# Minibinder substitutions against ribonuclease H

The target is ribonuclease H from Gammaproteobacteria.

Target sequence: MTQQYTYTLATDGACNTNHTKASVRVAGWGFLAVRSDGRKVERCGFCVGAGESNQTGELEAVIQGLSLLKPGSVVEVLTDSAYVINGATQWLAGWKAKGWKRADNKPVQNRDRWEQLDNLLNTRQVTFKKVKGHSGHPMNERADQLAVAGMNRAGM

Starting binder sequence: SLVEQLRKQIEDLMKNNPDFKKKFKKNRKEMEKKLEELVKKSKGKPSFESLLVFIAEFMISIGPQTLRFYFFDDEDGEELARKLLKLIRELFKQ

The predicted pose of the binder on its target:
């Protein structure tokens, strides 16, 4: 009987656009997935849209990393993103219960991505670990490099 | 390829989102004219970046908020731009 593997999934996002009125923004995303037997997979990419930011890149990296792994996978997600961790572990349940509205009754931003992540969380066994940015953590540094590479592929 | 990923996203939207399909077709001729102006300003060789911005701005203006790309391959930038221009022209001719 084959034993189940476990995964560590390091994720990061990148965005080099300034914060003002760009009509089209680019966010890069990257992840490094390490299986419990030491095998590694690296991926990166980018998103183009009006609302792309560091936060959307960070969220996209988690979505893409979990999507690569089969349903039922046991995964620890490493991220330096308070947005991702707080959203996934604290806010998501309330958003769903309130019809995806914030406390000020405005729509939750990035709802489509949060719905995707919710589906992934419901089909995998996921825990989150906050890592400090710039802490020298090798996997987090690699995920950052991958996110930057993904962003630069758009040429913007 | 990045161009095929874009094609798939647009085709899925055309199939699954009637409002997107309707707005895409309604604005098609105006956008085709703007595309050809971009090509002319670029002396027939628009960059991949300029074409990506062009199609993304159009799509955002009529509905979807984000295009997503999963990066595997390192394609030549000039060839990538030619493929993207061809794709956009095909979409506007349909």
């Amino acid at each position: 009987m084959t034993q189940q593997y476990t995964y560590t999934l390091a994720t990061d996002g990148a965005c080099n656009t300034n914060h003002t009125k760009a009509s089209v923004r680019v966010a890069g995303w990257g992840f490094l997935a390490v299986r419990s037997d030491g095998r590694k997979v690296e991926r990166c990419g980018f998103c183009v849209g009006a609302g792309e930011s560091n936060q959307t890149g960070e969220l996209e990296a988690v979505i893409q990393g979990l999507s690569l792994l089969k349903p039922g996978s046991v995964v620890e997600v490493l991220t330096d993103s308070a947005y991702v961790i707080n959203g996934a572990t604290q806010w998501l349940a309330g958003w769903k219960a309130k019809g995806w509205k914030r406390a000020d009754n405005k729509p939750v931003q990035n709802r489509d991505r949060w719905e995707q992540l919710d589906n992934l969380l419901n089909t995998r066994q996921v825990t989150f670990k906050k890592v400090k940015g710039h802490s020298g953590h090798p996997m987090n540094e690699r995920a950052d490099q991958l996110a930057v590479a993904g962003m630069n592929r758009a040429g913007m | 390829s990045l161009v095929e990923q874009l094609r798939k996203q647009i085709e899925d939207l055309m199939k699954n989102n009637p409002d997107f399909k309707k707005k895409f077709k309604k604005n098609r001729k105006e956008m085709e004219k703007k595309l050809e102006e971009l090509v002319k300003k670029s002396k027939g060789k628009p960059s991949f970046e300029s074409l990506l911005v062009f199609i993304a701005e159009f799509m955002i203006s009529i509905g979807p908020q984000t295009l997503r790309f999963y990066f595997f391959d390192d394609e030549d930038g000039e060839e990538l731009a030619r493929k993207l221009l061809k794709l956009i022209r095909e979409l506007f001719k349909q």

None of these binders has been made or tested, so all structures and binding effects are predictions.

## Design 1: p.Phe92Gly

Binder Phe92, in helix 4, has no steady contact with the target. With p.Phe92Gly, the predicted interaction is far weaker than that of the baseline, the best design so far and here the starting binder.

Gly92 makes no steady contact either. Elsewhere, some packing is gained, while binder Leu2 leaves target Phe46. The contacts do not explain the loss, but replacing a large hydrophobic residue with flexible glycine may destabilize the binder's fold.

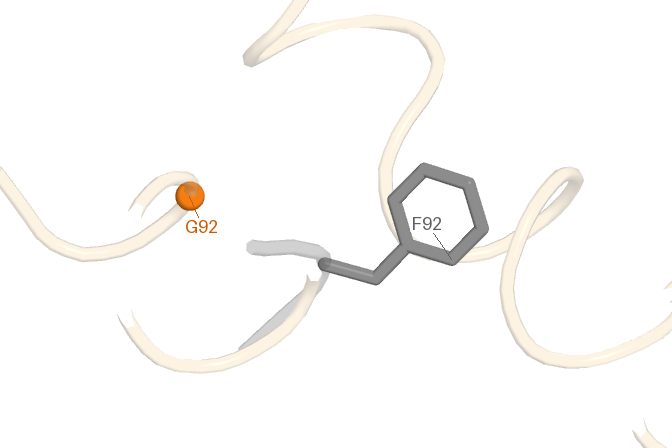
Close-up of p.Phe92Gly, with the old binder laid onto the new pose, the old side chain gray and the new residue orange; target residues, blue in close-ups, are too distant to appear. The close-ups each come from a single predicted structure, whose polar contacts are dashed; only those that persist from model to model count as bonds in the text.

## Design 2: p.Glu49His

Binder Glu49, in helix 3, packs against target Gly155. With p.Glu49His, predicted binding stays put, and the baseline is kept.

His49 retains that contact, reaches target His19 and hydrogen-bonds to the backbone of target Ala154. These additions bring no evident benefit.

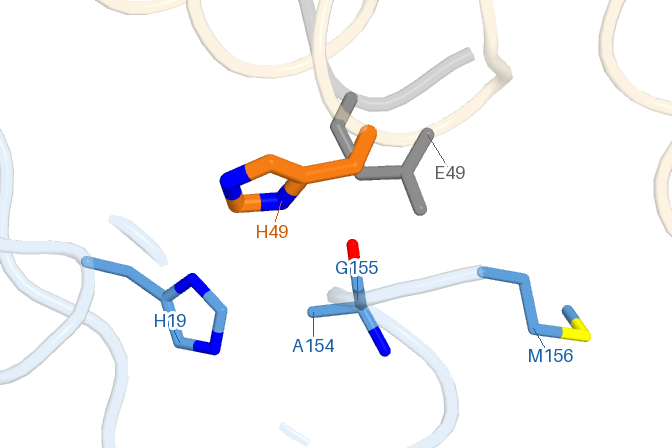
p.Glu49His beside target His19, Ala154, Gly155 and Met156.

## Design 3: p.Glu49Ala and p.Glu57Arg

In binder helix 3, Glu49 touches target Gly155, while Glu57 hydrogen-bonds to target Ser23 and rests on Val24. Against the baseline, this pair likely ties on predicted binding and is not adopted.

Ala49 and Arg57 preserve these contacts. The charge reversal at 57 is probably tolerated because both partners are neutral.

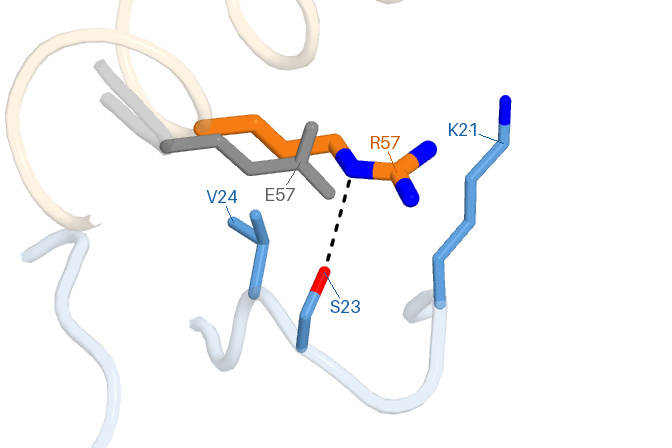
p.Glu57Arg beside target Lys21, Ser23 and Val24.

## Design 4: p.Phe48Met

Binder Phe48, in helix 3, only grazes target Arg153 and Ala154. The p.Phe48Met variant is predicted to engage the target less strongly than the baseline and is dropped.

Met48 packs against target Ala154, so lost contact is not the explanation. The rigid ring may support the binder's helices better than a flexible chain does.

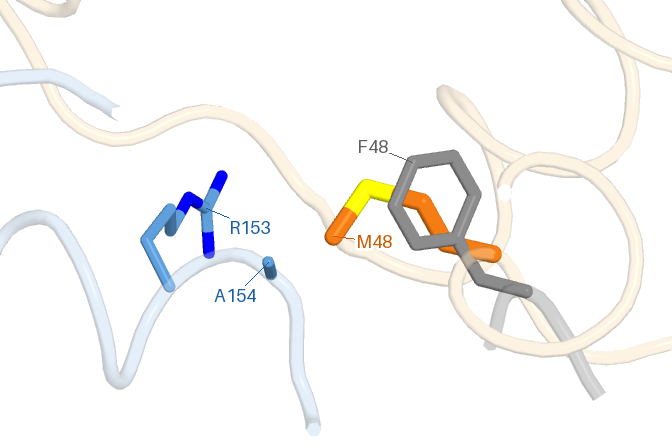
p.Phe48Met beside target Arg153 and Ala154.

## Design 5: p.Leu2Glu and p.Phe69Leu

Binder Leu2, in helix 1, touches target Phe46 and Arg153. Binder Phe69, in the strand, packs against target Phe46 and pairs with its backbone. The variant's modelled interaction loses a great deal of strength against the baseline, which stands.

No reliable binding arrangement emerges. Adding charge and removing a ring may both disrupt the hydrophobic packing around target Phe46, but their effects cannot be separated.

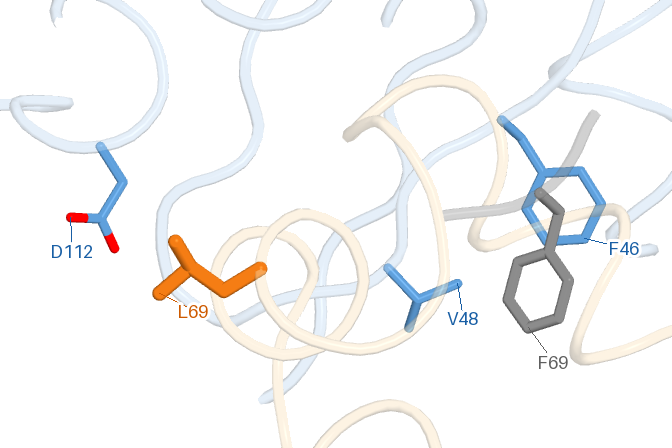
p.Phe69Leu, laid onto the earlier design's pose, beside target Phe46, Val48 and Asp112.

## Design 6: p.Thr66Met and p.Glu75Asp

Binder loop residue Thr66 touches target Cys47 and hydrogen-bonds to target Glu52. Binder Glu75, also in a loop, makes a backbone hydrogen bond to target Arg153. With both substituted, predicted binding falls sharply, and the baseline stays.

The binder shifts, leaving Met66 brushing target Val48 and Asp75 without a steady partner. Losing the threonine hydroxyl may loosen the approach to the strand, although either substitution could be responsible.

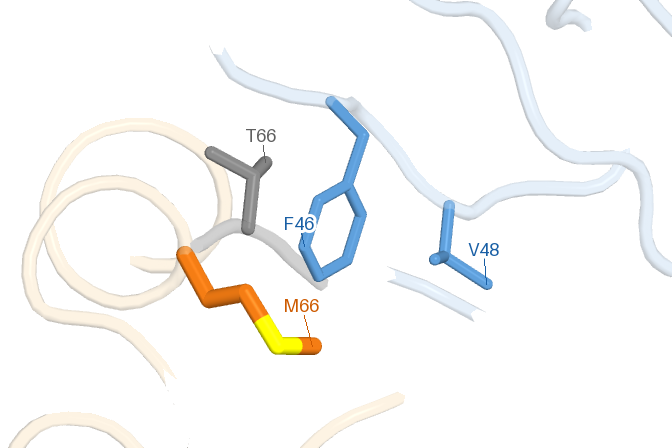
p.Thr66Met beside target Phe46 and Val48, with the old binder laid onto the new pose.

## Design 7: p.Tyr70Thr

Binder Tyr70, in the strand, lies against target Trp29 and Arg43 and hydrogen-bonds to the latter. Against the baseline, p.Tyr70Thr likely wins on predicted binding and becomes the new baseline.

Thr70 keeps only the Trp29 contact, while binder Phe48 and Val53 gain packing against target Met156 and Val24, respectively. Threonine suits β-strands, and its smaller size may let the binder settle more comfortably.

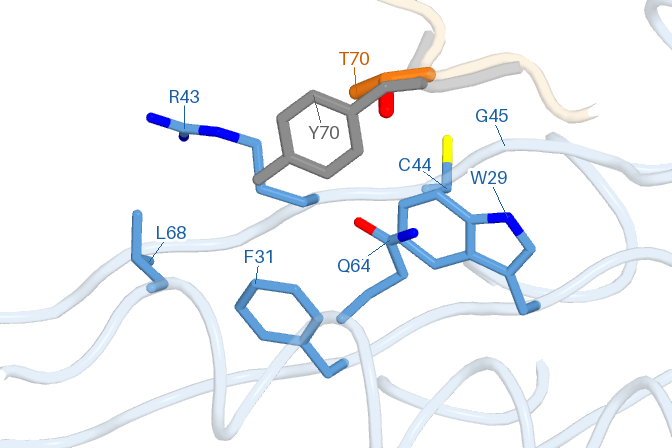
p.Tyr70Thr among target residues including Trp29, Arg43 and Gln64.

## Design 8: p.Phe48Glu

Binder Phe48 now rests on target Met156. The p.Phe48Glu variant is expected to engage the target less strongly than the baseline and is set aside.

Glu48 forms a salt bridge with target Arg153, but binder Leu52 loses its packing against target Phe46, Val48 and Ala154. As with methionine, removing the ring may take structural support from helix 3.

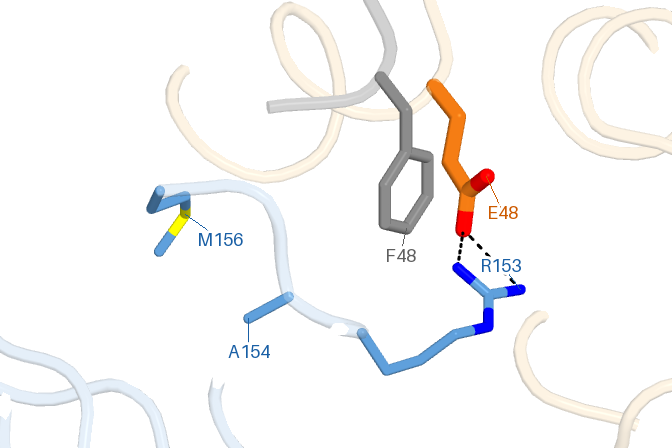
p.Phe48Glu beside target Arg153, Ala154 and Met156.

## Design 9: p.Leu52Lys

Binder Leu52, in helix 3, sits against target Phe46, Val48 and Ala154. With p.Leu52Lys, the computed interaction is much weaker, so the baseline holds.

Lys52 hydrogen-bonds to the backbone of target Ala154 and touches Met156, but leaves Phe46 and Val48. This hydrophobic patch probably accommodates a charge poorly.

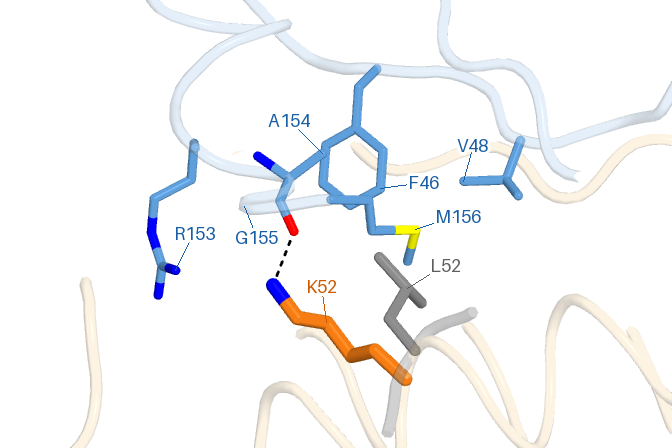
p.Leu52Lys among target residues including Phe46, Val48, Ala154 and Met156.

## Design 10: p.Val53Glu

Binder Val53, in helix 3, touches target Val24. With p.Val53Glu, predicted binding holds level, leaving the baseline unchanged.

Glu53 forms a salt bridge with target Lys21 and touches Met156, while binder Leu52 loses contact with target Val48. The gains and losses may cancel.

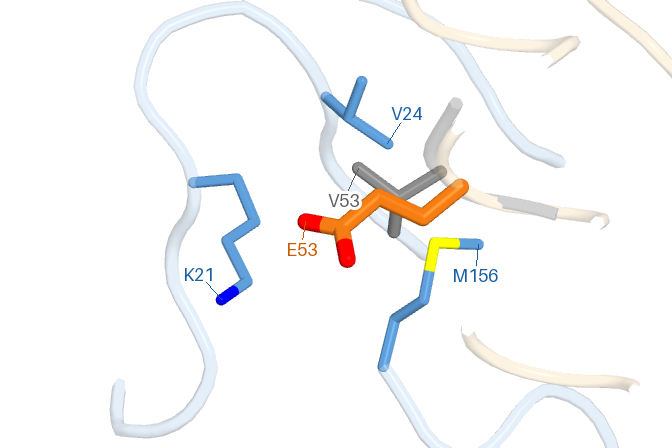
p.Val53Glu beside target Lys21, Val24 and Met156.

## Design 11: p.Phe72Gln

Binder Phe72, in the loop after the strand, leans on target Arg43. Against the baseline, p.Phe72Gln likely ties on predicted binding and is not retained.

Gln72 has no steady partner, suggesting that the ring's contact with the arginine contributes little.

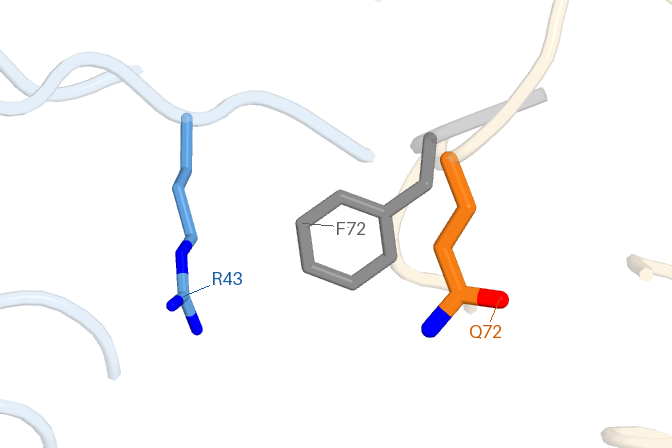
p.Phe72Gln beside target Arg43.

## Design 12: p.Phe71Ala

Binder Phe71, in the strand, pairs with the backbone of target Cys44 and packs against Cys44 and Arg153. The p.Phe71Ala variant is predicted to engage the target more strongly and becomes the baseline, carrying Thr70 with it.

Ala71 keeps all these contacts, and binder Phe48 gains one with target Ala154. A methyl group appears sufficient here, and the ring may have crowded the site.

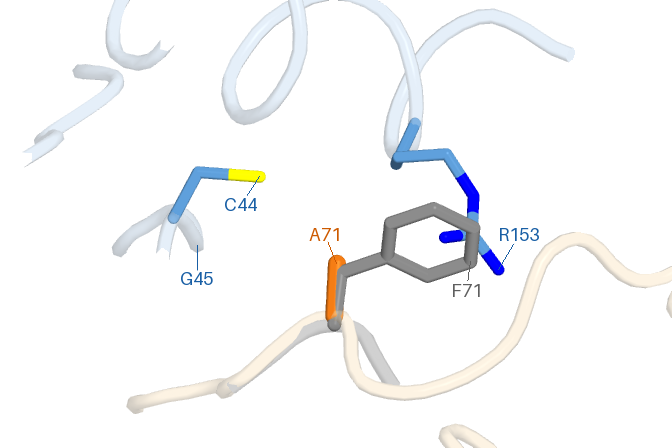
p.Phe71Ala beside target Cys44, Gly45 and Arg153.

## Design 13: p.Leu2Ile

Binder Leu2 rests against target Phe46. The modelled interaction of the p.Leu2Ile variant keeps the strength of the baseline without replacing it.

Ile2 makes the same contact, so either hydrophobic shape seems adequate.

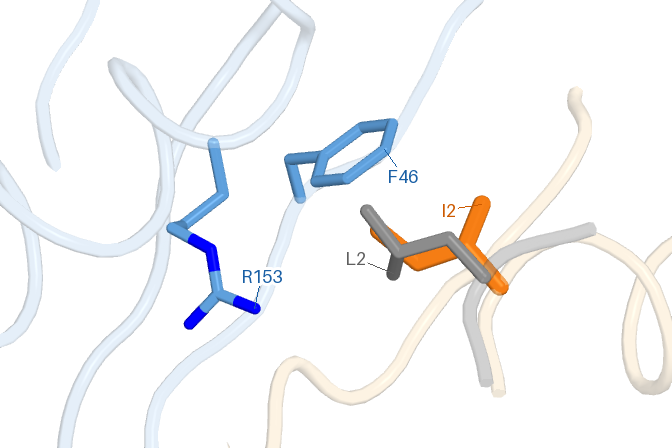
p.Leu2Ile beside target Phe46 and Arg153.

## Design 14: p.Leu2Ile and p.Glu49Gln

Binder Leu2 touches target Phe46. In this baseline, binder Glu49 packs against target His19 and Gly155 and hydrogen-bonds to His19. With both substitutions, predicted binding stays put, as does the baseline.

Ile2 keeps its contact, while Gln49 touches only target Gly155. The bond to His19 therefore looks dispensable.

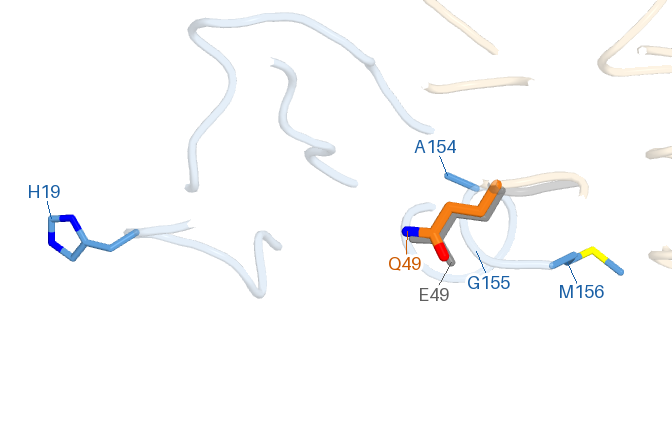
p.Glu49Gln beside target His19, Ala154, Gly155 and Met156.

## Design 15: p.Leu67Gly

Binder Leu67, in the strand, pairs with the backbone of target Val48. Against the baseline, p.Leu67Gly likely loses heavily on predicted binding and is discarded.

The variant finds no dependable placement on the target. Glycine can still form backbone hydrogen bonds, but its flexibility and missing side chain probably destabilize the strand.

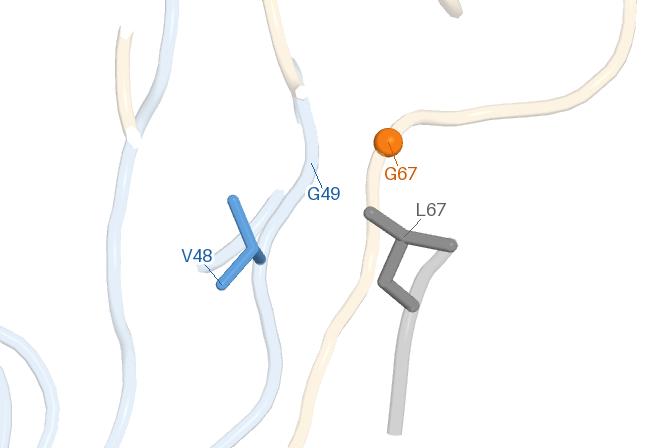
p.Leu67Gly, laid onto the earlier design's pose, beside target Val48 and Gly49.

## Design 16: p.Glu49Leu and p.Asp74Trp

Binder Glu49 contacts target His19 and Gly155, and binder loop residue Asp74 skims target Arg153. This variant is predicted to engage the target about as strongly as the baseline, which remains.

Leu49 keeps the packing without the hydrogen bond to target His19, and Trp74 still only skims Arg153. The added hydrophobic surface apparently finds no pocket to fill.

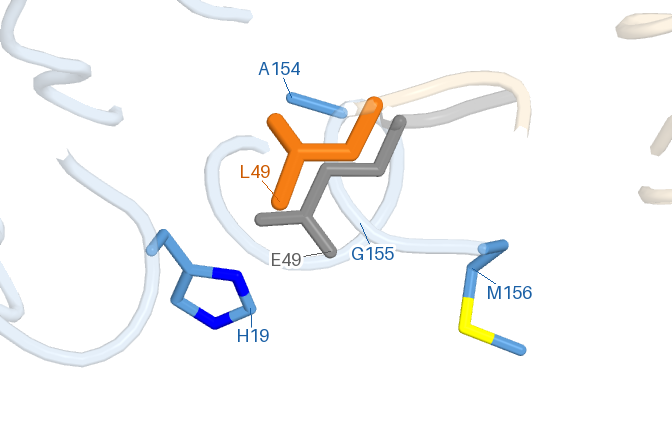
p.Glu49Leu beside target His19, Ala154, Gly155 and Met156.

## Design 17: p.Glu49His and p.Pro64Ala

Binder Glu49 contacts target His19 and Gly155, while binder Pro64, in the loop before the strand, has no steady partner. The variant's predicted interaction gains strength over the baseline, and both substitutions are carried forward.

His49 hydrogen-bonds to the backbone of target Ala154 and touches Gly155, while Ala64 makes no steady contact. Binder Ala56 gains packing against target Val48, and binder Asp74 forms a salt bridge with target Arg153. Removing proline may relax the loop. However, His49 was tried alone only on an earlier baseline, where it tied, so neither substitution can be credited individually.

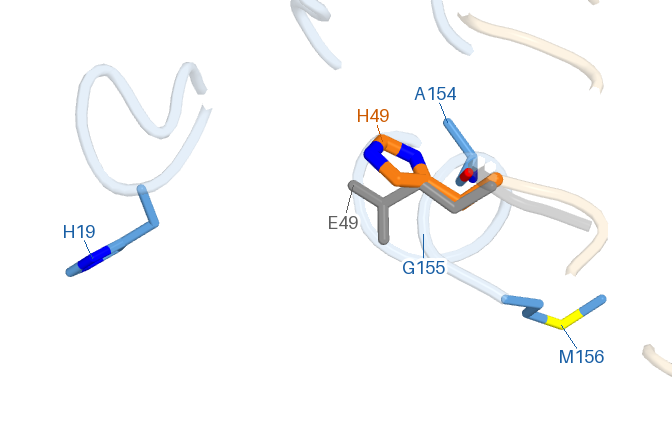
p.Glu49His beside target His19, Ala154, Gly155 and Met156.

## Final binder

Design 17 is the best overall, combining p.Glu49His, p.Pro64Ala, p.Tyr70Thr and p.Phe71Ala. Its interface is modelled with confidence, and its predicted binding far exceeds that of the starting binder.

Final sequence: SLVEQLRKQIEDLMKNNPDFKKKFKKNRKEMEKKLEELVKKSKGKPSFHSLLVFIAEFMISIGAQTLRFTAFDDEDGEELARKLLKLIRELFKQ

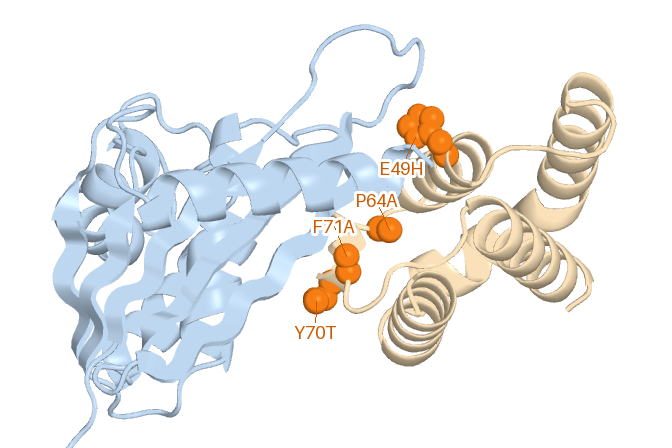
The final complex, with the target pale blue, the binder pale orange and side chains that differ from the start as orange spheres.

## What the target wants from a binder

The predictions favor a binder strand whose positions 67, 69 and 71 pair with the backbone of target Val48, Phe46 and Cys44. Smaller side chains suit binder positions 70 and 71, with threonine against target Trp29 and alanine against target Cys44 and Arg153.

They also favor hydrophobic cover around target Phe46 and Val48, supplied by binder Leu52, Phe69 and leucine or isoleucine at position 2, with Phe48 retained nearby. Binder Thr66 and Arg68 add polar contacts with target Glu52 and Glu60, though neither was varied alone. Binder positions 49, 53, 57, 72 and 74 appear more tolerant, and His49 with Ala64 is favored as a pair.

The predictions argue against glycine at binder positions 67 and 92, lysine at 52, and gaining a salt bridge at the expense of hydrophobic packing.